# Side-chain substitutions in a minibinder for a STAS/SEC14 domain protein

The starting design was an 82-residue helical minibinder lying against a STAS/SEC14 domain-containing protein from Actinomycetes. All structures and binding outcomes here were computed rather than measured.

Target: MIEVVSTPDGLVSVWASGKVEKHEWEQVTDSVNGAMSQHGQVSLYADLSDLESMSPGAILEDVRFSLKSLTDLNRLGRVAVVTDSTLTEKATAASSRVFSDLDAKVFGQDEAAEARRWVQLERTEGL

Starting binder: NDEDEDEEIDRIAERLLSLRLELSPEEYLDSLIEILEEFLSRRGRGEPVRSVFDNGEPSSRTTRKIKFFLYRNLFLYEIIHR

The two are predicted to dock like this:
Amino acid sequence: MIEVVSTPDGLVSVWASGKVEKHEWEQVTDSVNGAMSQHGQVSLYADLSDLESMSPGAILEDVRFSLKSLTDLNRLGRVAVVTDSTLTEKATAASSRVFSDLDAKVFGQDEAAEARRWVQLERTEGL
Amino acid sequence: NDEDEDEEIDRIAERLLSLRLELSPEEYLDSLIEILEEFLSRRGRGEPVRSVFDNGEPSSRTTRKIKFFLYRNLFLYEIIHR
């Protein structure tokens, strides 16, 4: 199940639970693309705490979206991901020692308020 | 044109999904880097993807996007195989 909300400040917020199907993930990518057409930069808050799995179609849609974002030098600002402690530990172990300056950050379930504050901070490029 | 790019993106996405099911994390990362370098080179971007592991200097916007793409794909790998 997916719930997605796009707000006028250029933030897209996503809550995912259970098994996510392709048409549900398309709601997220459509919302991000729509927000990008209306704003210079779009930030993403994703609460994946209750996510159990993604269908092969949903995974393909995520990869497609990621590849398109690389060719389009756009507009994705910060990404905050809220997840359970098990996935937080695995995500940290898998990537943290290599990627010290990402515009993306993983937060625990108890840190959701901090995640929302952090994702709304502007990336300070070219000050 | 946009249709040719979409077809290439679809092929790459299907290839990556298949590789996630068959490869260890290290093998998958190596394949992901090779595929991404080929994809970007066709679009005139010569920055080596492996250079994103270099430390000490502020990353360009393109380098940060490459890092984020790699991070998301490794993170999804962990979710799928939990």

Binder helix 1 ran along the target's helical stretch from Pro56 to Thr71, pairing Asp6 and Asp10 with target Lys68 and Arg64. Helix 2 covered target Leu67 and Thr71, while helix 4 set aromatic side chains against hydrophobic residues including target Leu70, Val79 and Val81. Every substitution below was in the binder, and each round started from the best design so far, the parent sequence.

## Round 1: Asp6→Leu, Leu17→Met, Val52→Ala, Phe69→Thr

Asp6 formed a salt bridge with target Lys68, and Val52 grazed target Phe99. Leu17 contacted target Pro56, Ile59 and Leu60, and Phe69 covered target Ser66, Leu67 and Leu70. Once these substitutions were made, the predicted interaction was undermined, and the parent stayed. No reliable pose emerged. Losing a charge pair and a large aromatic contact together may have been responsible.

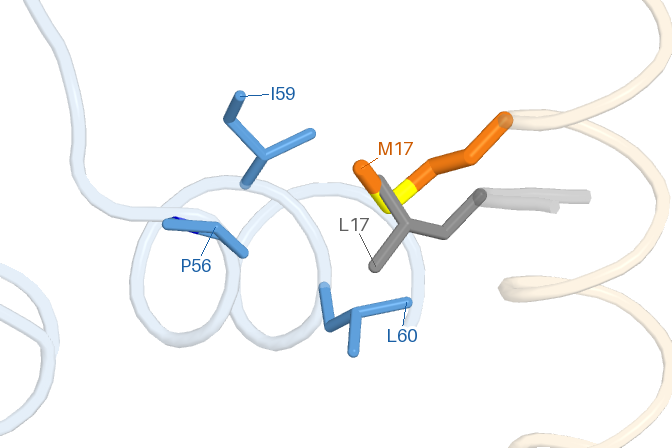
Leu17→Met near target Pro56, Ile59 and Leu60, with the old side chain gray, the new one orange and target residues blue. Each close-up shows one of several predicted models, with close polar atoms joined by dashes; the discussion ignores those that don't recur across predictions.

## Round 2: Asp54→Arg, Arg72→His

Asp54 had no steady contact, while Arg72 formed a salt bridge with target Asp62 and a hydrogen bond with target Ser66. Relative to the parent sequence, the pair strengthened the predicted association and was carried forward. His72 lay against target Asp62 and hydrogen-bonded to it, while Arg54 remained unengaged. A compact polar ring may suit this site, though the charge reversal at 54 could also have contributed.

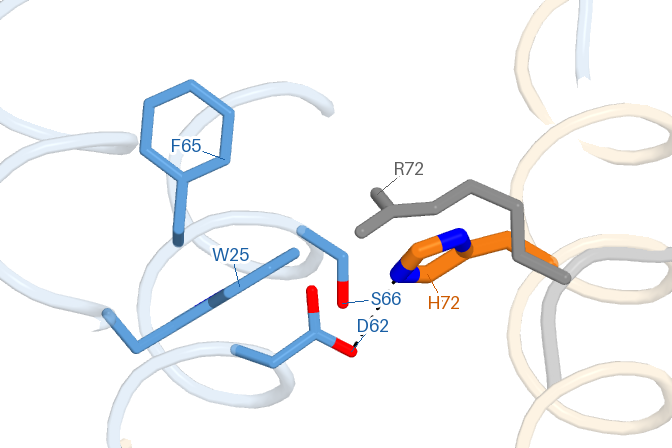
Arg72→His with target Trp25, Asp62, Phe65 and Ser66.

## Round 3: Glu5→Val

Glu5 hydrogen-bonded to target Thr71. Incorporating valine left predicted affinity about the same, so the parent stayed. Val5 made no lasting contact, suggesting that this peripheral hydrogen bond was worth little.

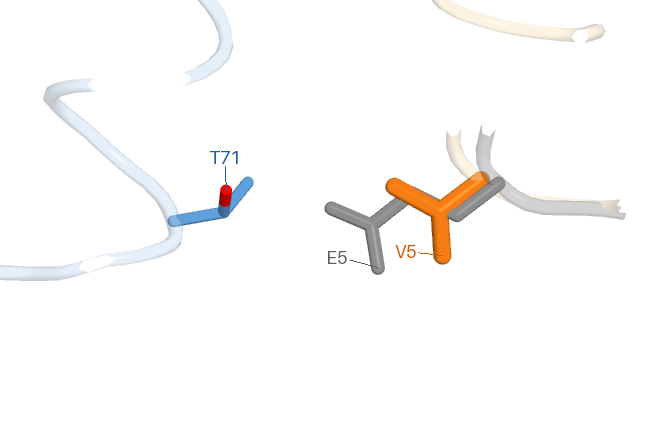
Glu5→Val beside target Thr71.

## Round 4: Ser59→Arg, Phe69→Gln

Ser59 hydrogen-bonded to target Asp101, and Phe69 rested on target Ser66, Leu67 and Leu70. With both replaced, the modelled interaction was severely undermined, and the variant was dropped. It could not be placed with confidence. As in round 1, a polar residue at 69 was a plausible culprit beside those leucines, but it was never tested alone.

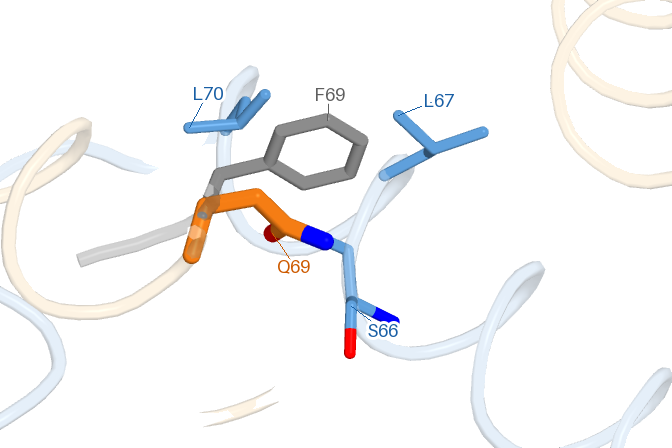
Phe69→Gln with target Ser66, Leu67 and Leu70.

## Round 5: Gly56→Pro, Lys65→Phe, Asn73→Met, Phe75→Tyr

Gly56 had no regular contact. Lys65 brushed target Leu70, Asp72 and Asn74, Asn73 brushed target Val63 and Ser66, and Phe75 met target Val81. Relative to the parent sequence, this set strengthened the computed association and became the new parent.

The pose shifted. Phe65 settled among target Leu73, Leu76, Val79, Asp103 and Ala104, Met73 reached target Val63, and Tyr75 met target Leu48, Leu51, Thr83 and Leu87. Pro56 stayed clear. Binder Arg61 gained hydrogen bonds to the target backbone, while bonds to target Asp101 were lost. Better burial of hydrophobic surface probably helped, though no single substitution could be credited.

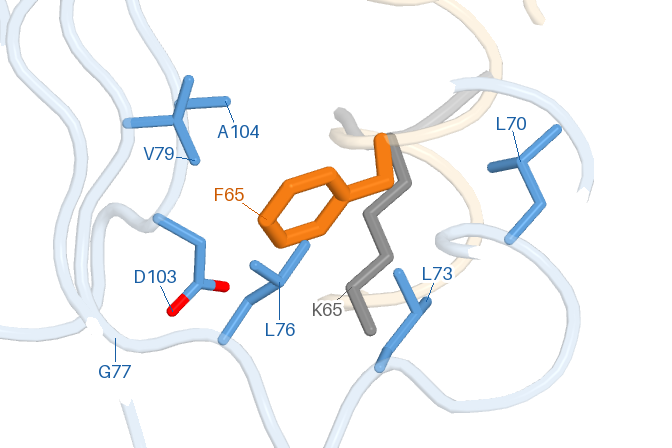
Lys65→Phe near target Leu73, Leu76, Val79 and Ala104, with the old binder laid onto the new pose.

## Round 6: Ile12→Thr, Leu17→Ile, Phe39→Tyr, Phe65→Leu

Ile12 touched target Leu67, and Phe39 covered target Leu67 and Thr71. Leu17 met target Pro56, Ile59 and Leu60, while Phe65 occupied its new pocket. Incorporating all four reduced predicted affinity, and they were discarded. Leu65 retained only target Leu73, and Ile17 lost target Pro56. Thr12 kept its contact, and Tyr39 added a hydrogen bond to the backbone of target Leu67. An underfilled pocket at 65 was one likely cost.

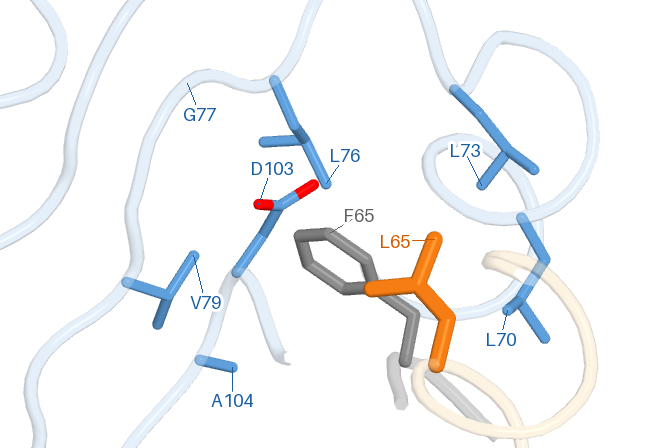
Phe65→Leu with target Leu73, Leu76, Val79, Asp103 and Ala104.

## Round 7: Ile12→Ala

Ile12 leaned on target Leu67. Once it became alanine, the predicted interaction was strengthened, and the substitution was kept. Ala12 hardly reached that leucine, but binder Ala13 gained target Arg64, and binder Leu16 gained target Val63 and Leu67. Removing bulk may have let helix 1 seat better.

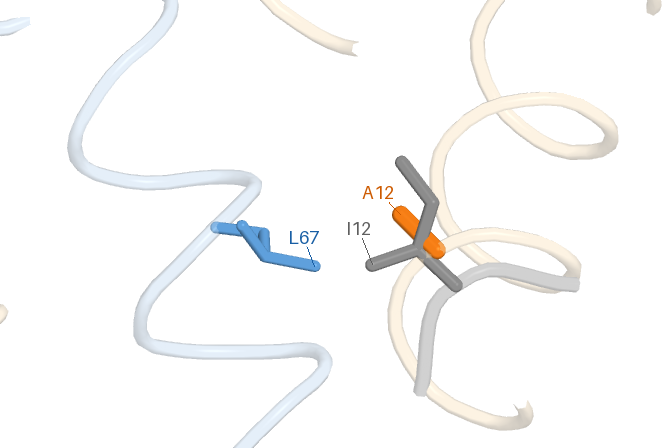
Ile12→Ala beside target Leu67.

## Round 8: Ile66→Val

Ile66 only skimmed target Leu70. Relative to the parent sequence, valine greatly weakened the predicted association and was not kept. Val66 skimmed the same residue, so the contacts did not explain the loss. The missing methyl group may have supported the binder's own packing.

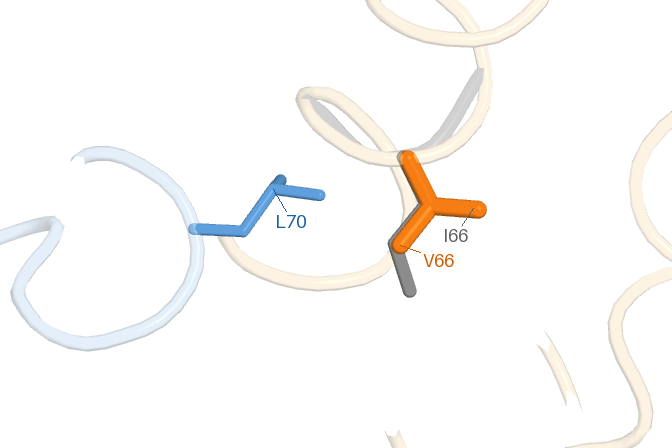
Ile66→Val beside target Leu70.

## Round 9: Asp10→Ser, Phe39→Met, Phe68→His, Glu78→Met

Asp10 paired with target Arg64, Phe39 covered target Leu67 and Thr71, and Glu78 hydrogen-bonded to target Ser85. Phe68 spanned the target's strand residues Val79, Val81 and Ala104 to Val106. Incorporating this set sharply reduced computed affinity, leaving the parent in place.

Ser10 lost the salt bridge, Met39 kept only target Leu67, and Met78 moved to target Lys90 and Ala91. His68 held only target Val81 and Ala104, and its smaller, polar ring probably suited that greasy surface poorly, though any of these changes could have mattered.

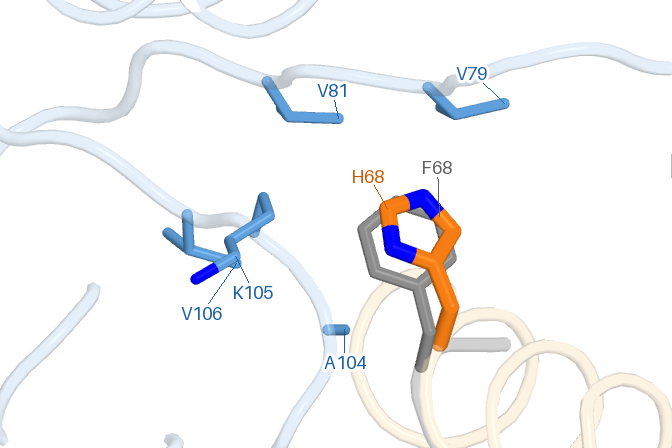
Phe68→His with target Val79, Val81, Ala104, Lys105 and Val106.

## Round 10: Ala12→Val, Glu78→Asp

Ala12 made slight contact with target Leu67, and Glu78 bonded to target Ser85. Once both were changed, the modelled interaction was badly undermined, and the parent stayed. Val12 pressed on target Leu67, while the shorter Asp78 lost the serine and just grazed target Lys90. Restored bulk at 12, lost reach at 78, or both could explain the result.

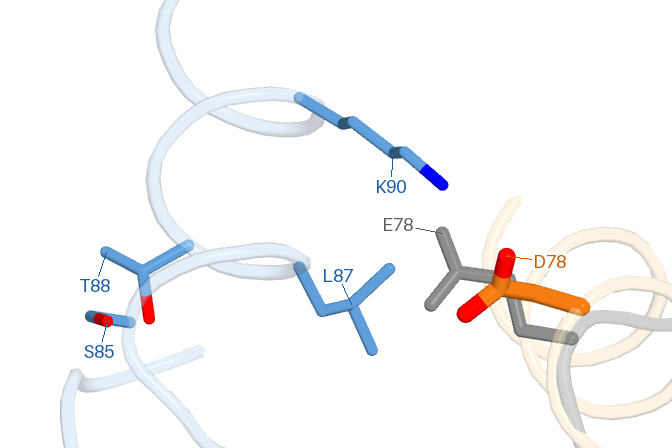
Glu78→Asp with target Ser85, Leu87, Thr88 and Lys90.

## Round 11: Arg61→Lys, Ile66→Val, Glu78→Asp

Arg61 hydrogen-bonded to the backbone of target Leu73, Leu76 and Gly77 and paired with target Asp103, despite lying near target Arg123. Ile66 skimmed target Leu70, and Glu78 held target Ser85. Relative to the parent sequence, the trio greatly weakened the predicted association and was dropped. No dependable pose was found. Since Ile66→Val had been very costly alone, this revealed little about lysine at 61.

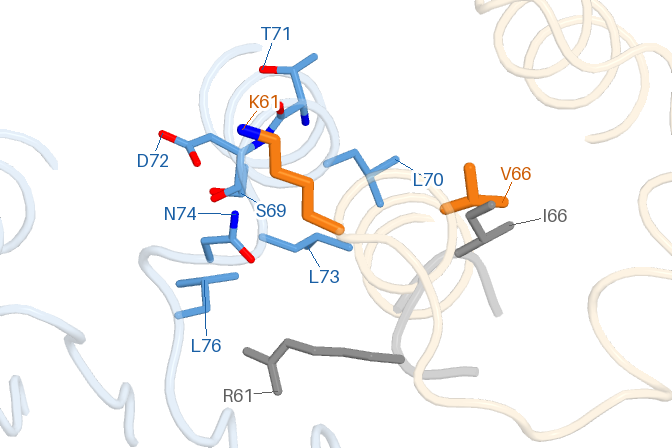
Arg61→Lys and Ile66→Val near target Leu70, Leu73 and Leu76, with the variant laid onto the earlier design's pose.

## Round 12: Arg20→Met, Glu57→His, Arg82→Gln

Arg20 and Glu57 had no steady contacts, while Arg82 bonded to the backbone of target Leu51 and paired with target Asp84. Incorporating these substitutions boosted predicted affinity, giving a new parent. Gln82 hydrogen-bonded to the backbone of target Glu52, Met20 lightly touched target Ile59 and Val63, and His57 stayed clear. Binder Leu17 also regained target Pro56. Methionine may have suited that hydrophobic edge better than arginine, though the contacts did not settle the cause.

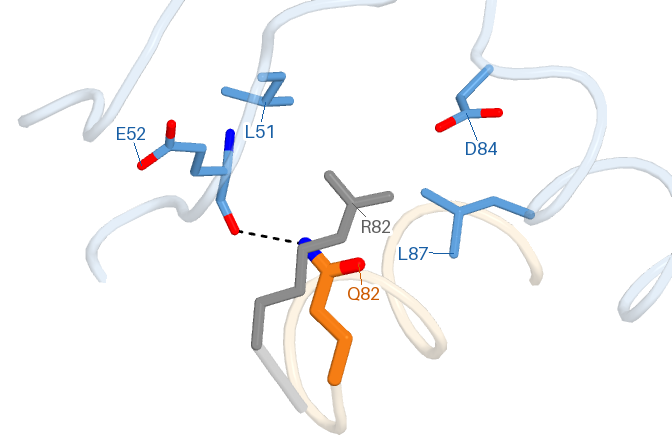
Arg82→Gln with target Leu51, Glu52, Asp84 and Leu87.

## Round 13: Arg61→Leu

Arg61 still held the target's loop backbone and Asp103. Once leucine replaced it, the predicted interaction was undermined, so arginine stayed. Leu61 rested against target Leu73 and Arg123 but could form neither side-chain hydrogen bonds nor a salt bridge. Those apparently outweighed any repulsion from target Arg123.

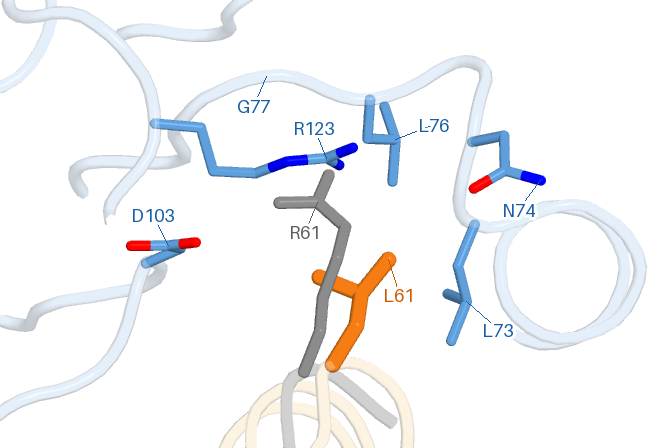
Arg61→Leu with target Leu73, Leu76, Gly77, Asp103 and Arg123.

## Round 14: Leu36→Tyr, Lys67→Phe, Leu76→Phe, Ile80→Asn

Leu36 brushed target Leu67 and Leu70, and Lys67 brushed target Val98. Binder Leu76 contacted target Met54 and Asp62, and Ile80 met target Ile59. Relative to the parent sequence, this set greatly weakened the computed association and was discarded.

Tyr36 packed more fully, Phe67 reached target Ser95 and Phe99, and Phe76 added target Leu48 and Leu51. Asn80 traded its hydrophobic contact for a hydrogen bond to the backbone of target Met54. Binder Phe69 lost target Leu67, so the added rings may have crowded existing contacts.

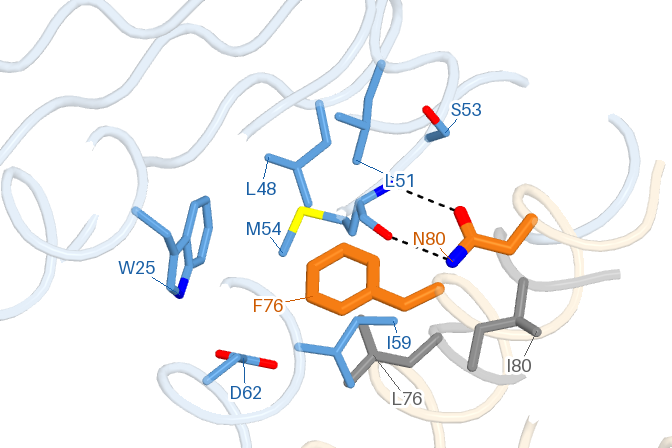
Leu76→Phe and Ile80→Asn with target Leu48, Leu51, Met54, Ile59 and Asp62.

## Round 15: Met73→Val

Met73 lay against target Val63. Incorporating valine did not appreciably alter predicted affinity, and the parent stayed. Val73 lost the contact, suggesting that methionine contributed little here.

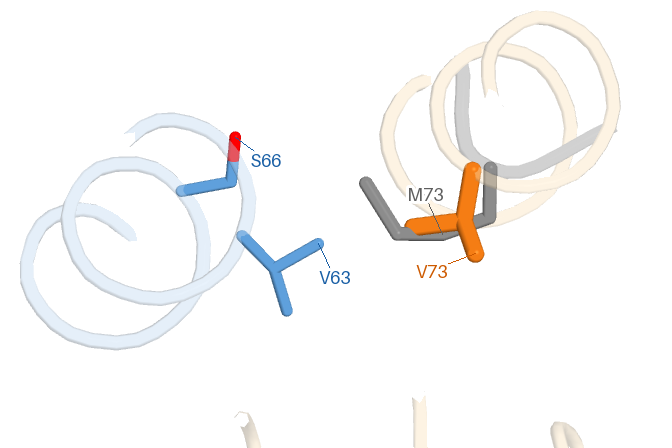
Met73→Val near target Val63 and Ser66.

## Round 16: Arg43→Ile

Arg43 rested on target Thr71. With isoleucine in place, the modelled interaction was about the same as in the parent, which was retained. Ile43 covered the same threonine, so the charge seemed dispensable.

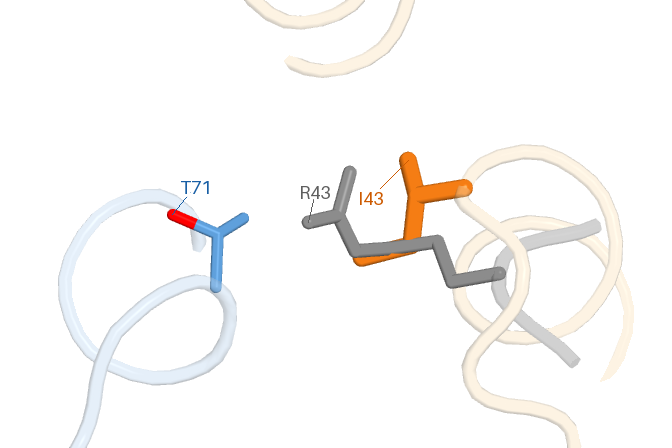
Arg43→Ile beside target Thr71.

## Round 17: Glu5→Thr, Glu22→Thr, Ile80→Leu

Glu5 bonded to target Lys68 and Thr71, Glu22 had no steady contact, and Ile80 touched target Ile59. Relative to the parent sequence, these substitutions left the predicted association essentially unchanged and were not adopted. Thr5 only grazed target Thr71, Thr22 stayed clear, and Leu80 preserved the hydrophobic contact. As in round 3, Glu5 appeared expendable.

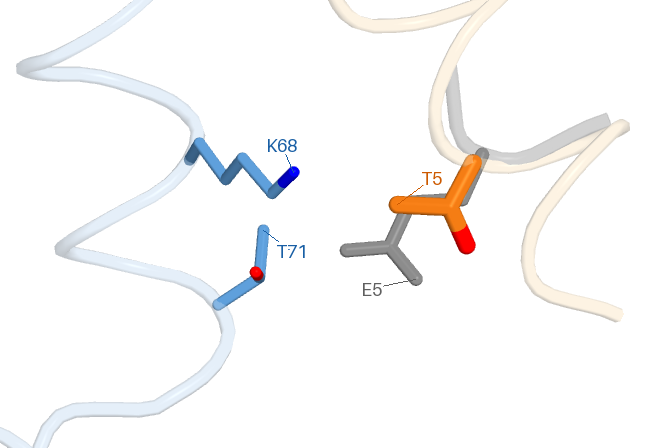
Glu5→Thr with target Lys68 and Thr71.

## The resulting design

The best design came from round 12 and carried the substitutions of rounds 2, 5, 7 and 12. It was predicted to bind far better than the start, with a confidently modelled interface.

Final binder: NDEDEDEEIDRAAERLLSLMLELSPEEYLDSLIEILEEFLSRRGRGEPVRSVFRNPHPSSRTTRFIKFFLYHMLYLYEIIHQ

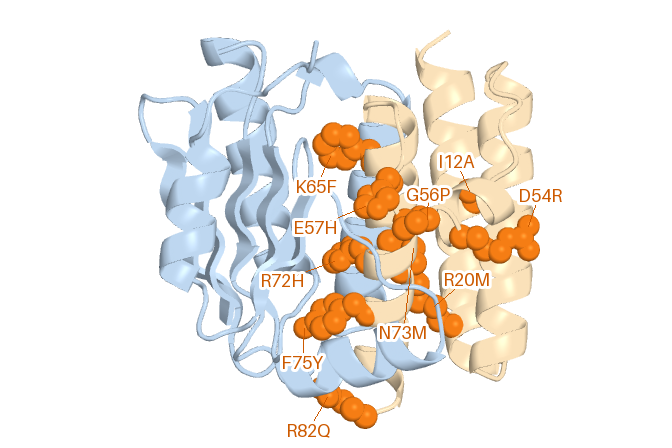
The final complex, with the target pale blue, the binder pale orange and side chains that differ from the start as orange spheres.

## What this target wants

The predictions favored a hydrophobic helix 4 face: Phe65 against target Leu73, Leu76 and Val79, Phe68 on the target's strands, Phe69 over target Leu67 and Leu70, and Tyr75 beside target Leu48 and Leu51. Variants with smaller or more polar residues at 65, 68 or 69 all fared worse, although always alongside other substitutions.

Single substitutions gave the firmest evidence, favoring arginine at 61 for the target's loop backbone and Asp103, small alanine at 12, and isoleucine over valine at 66. More tentatively, the predictions favored histidine at 72 against target Asp62, acids at 6 and 10 facing target Lys68 and Arg64, glutamate at 78, and aliphatic side chains at 17 and 80 near target Ile59.

Positions 5, 43 and 73 tolerated the replacements tried. The predictions argued against restoring bulk at 12, trimming 66, stripping the polar group from 61, or adding several large rings simply to make more contacts.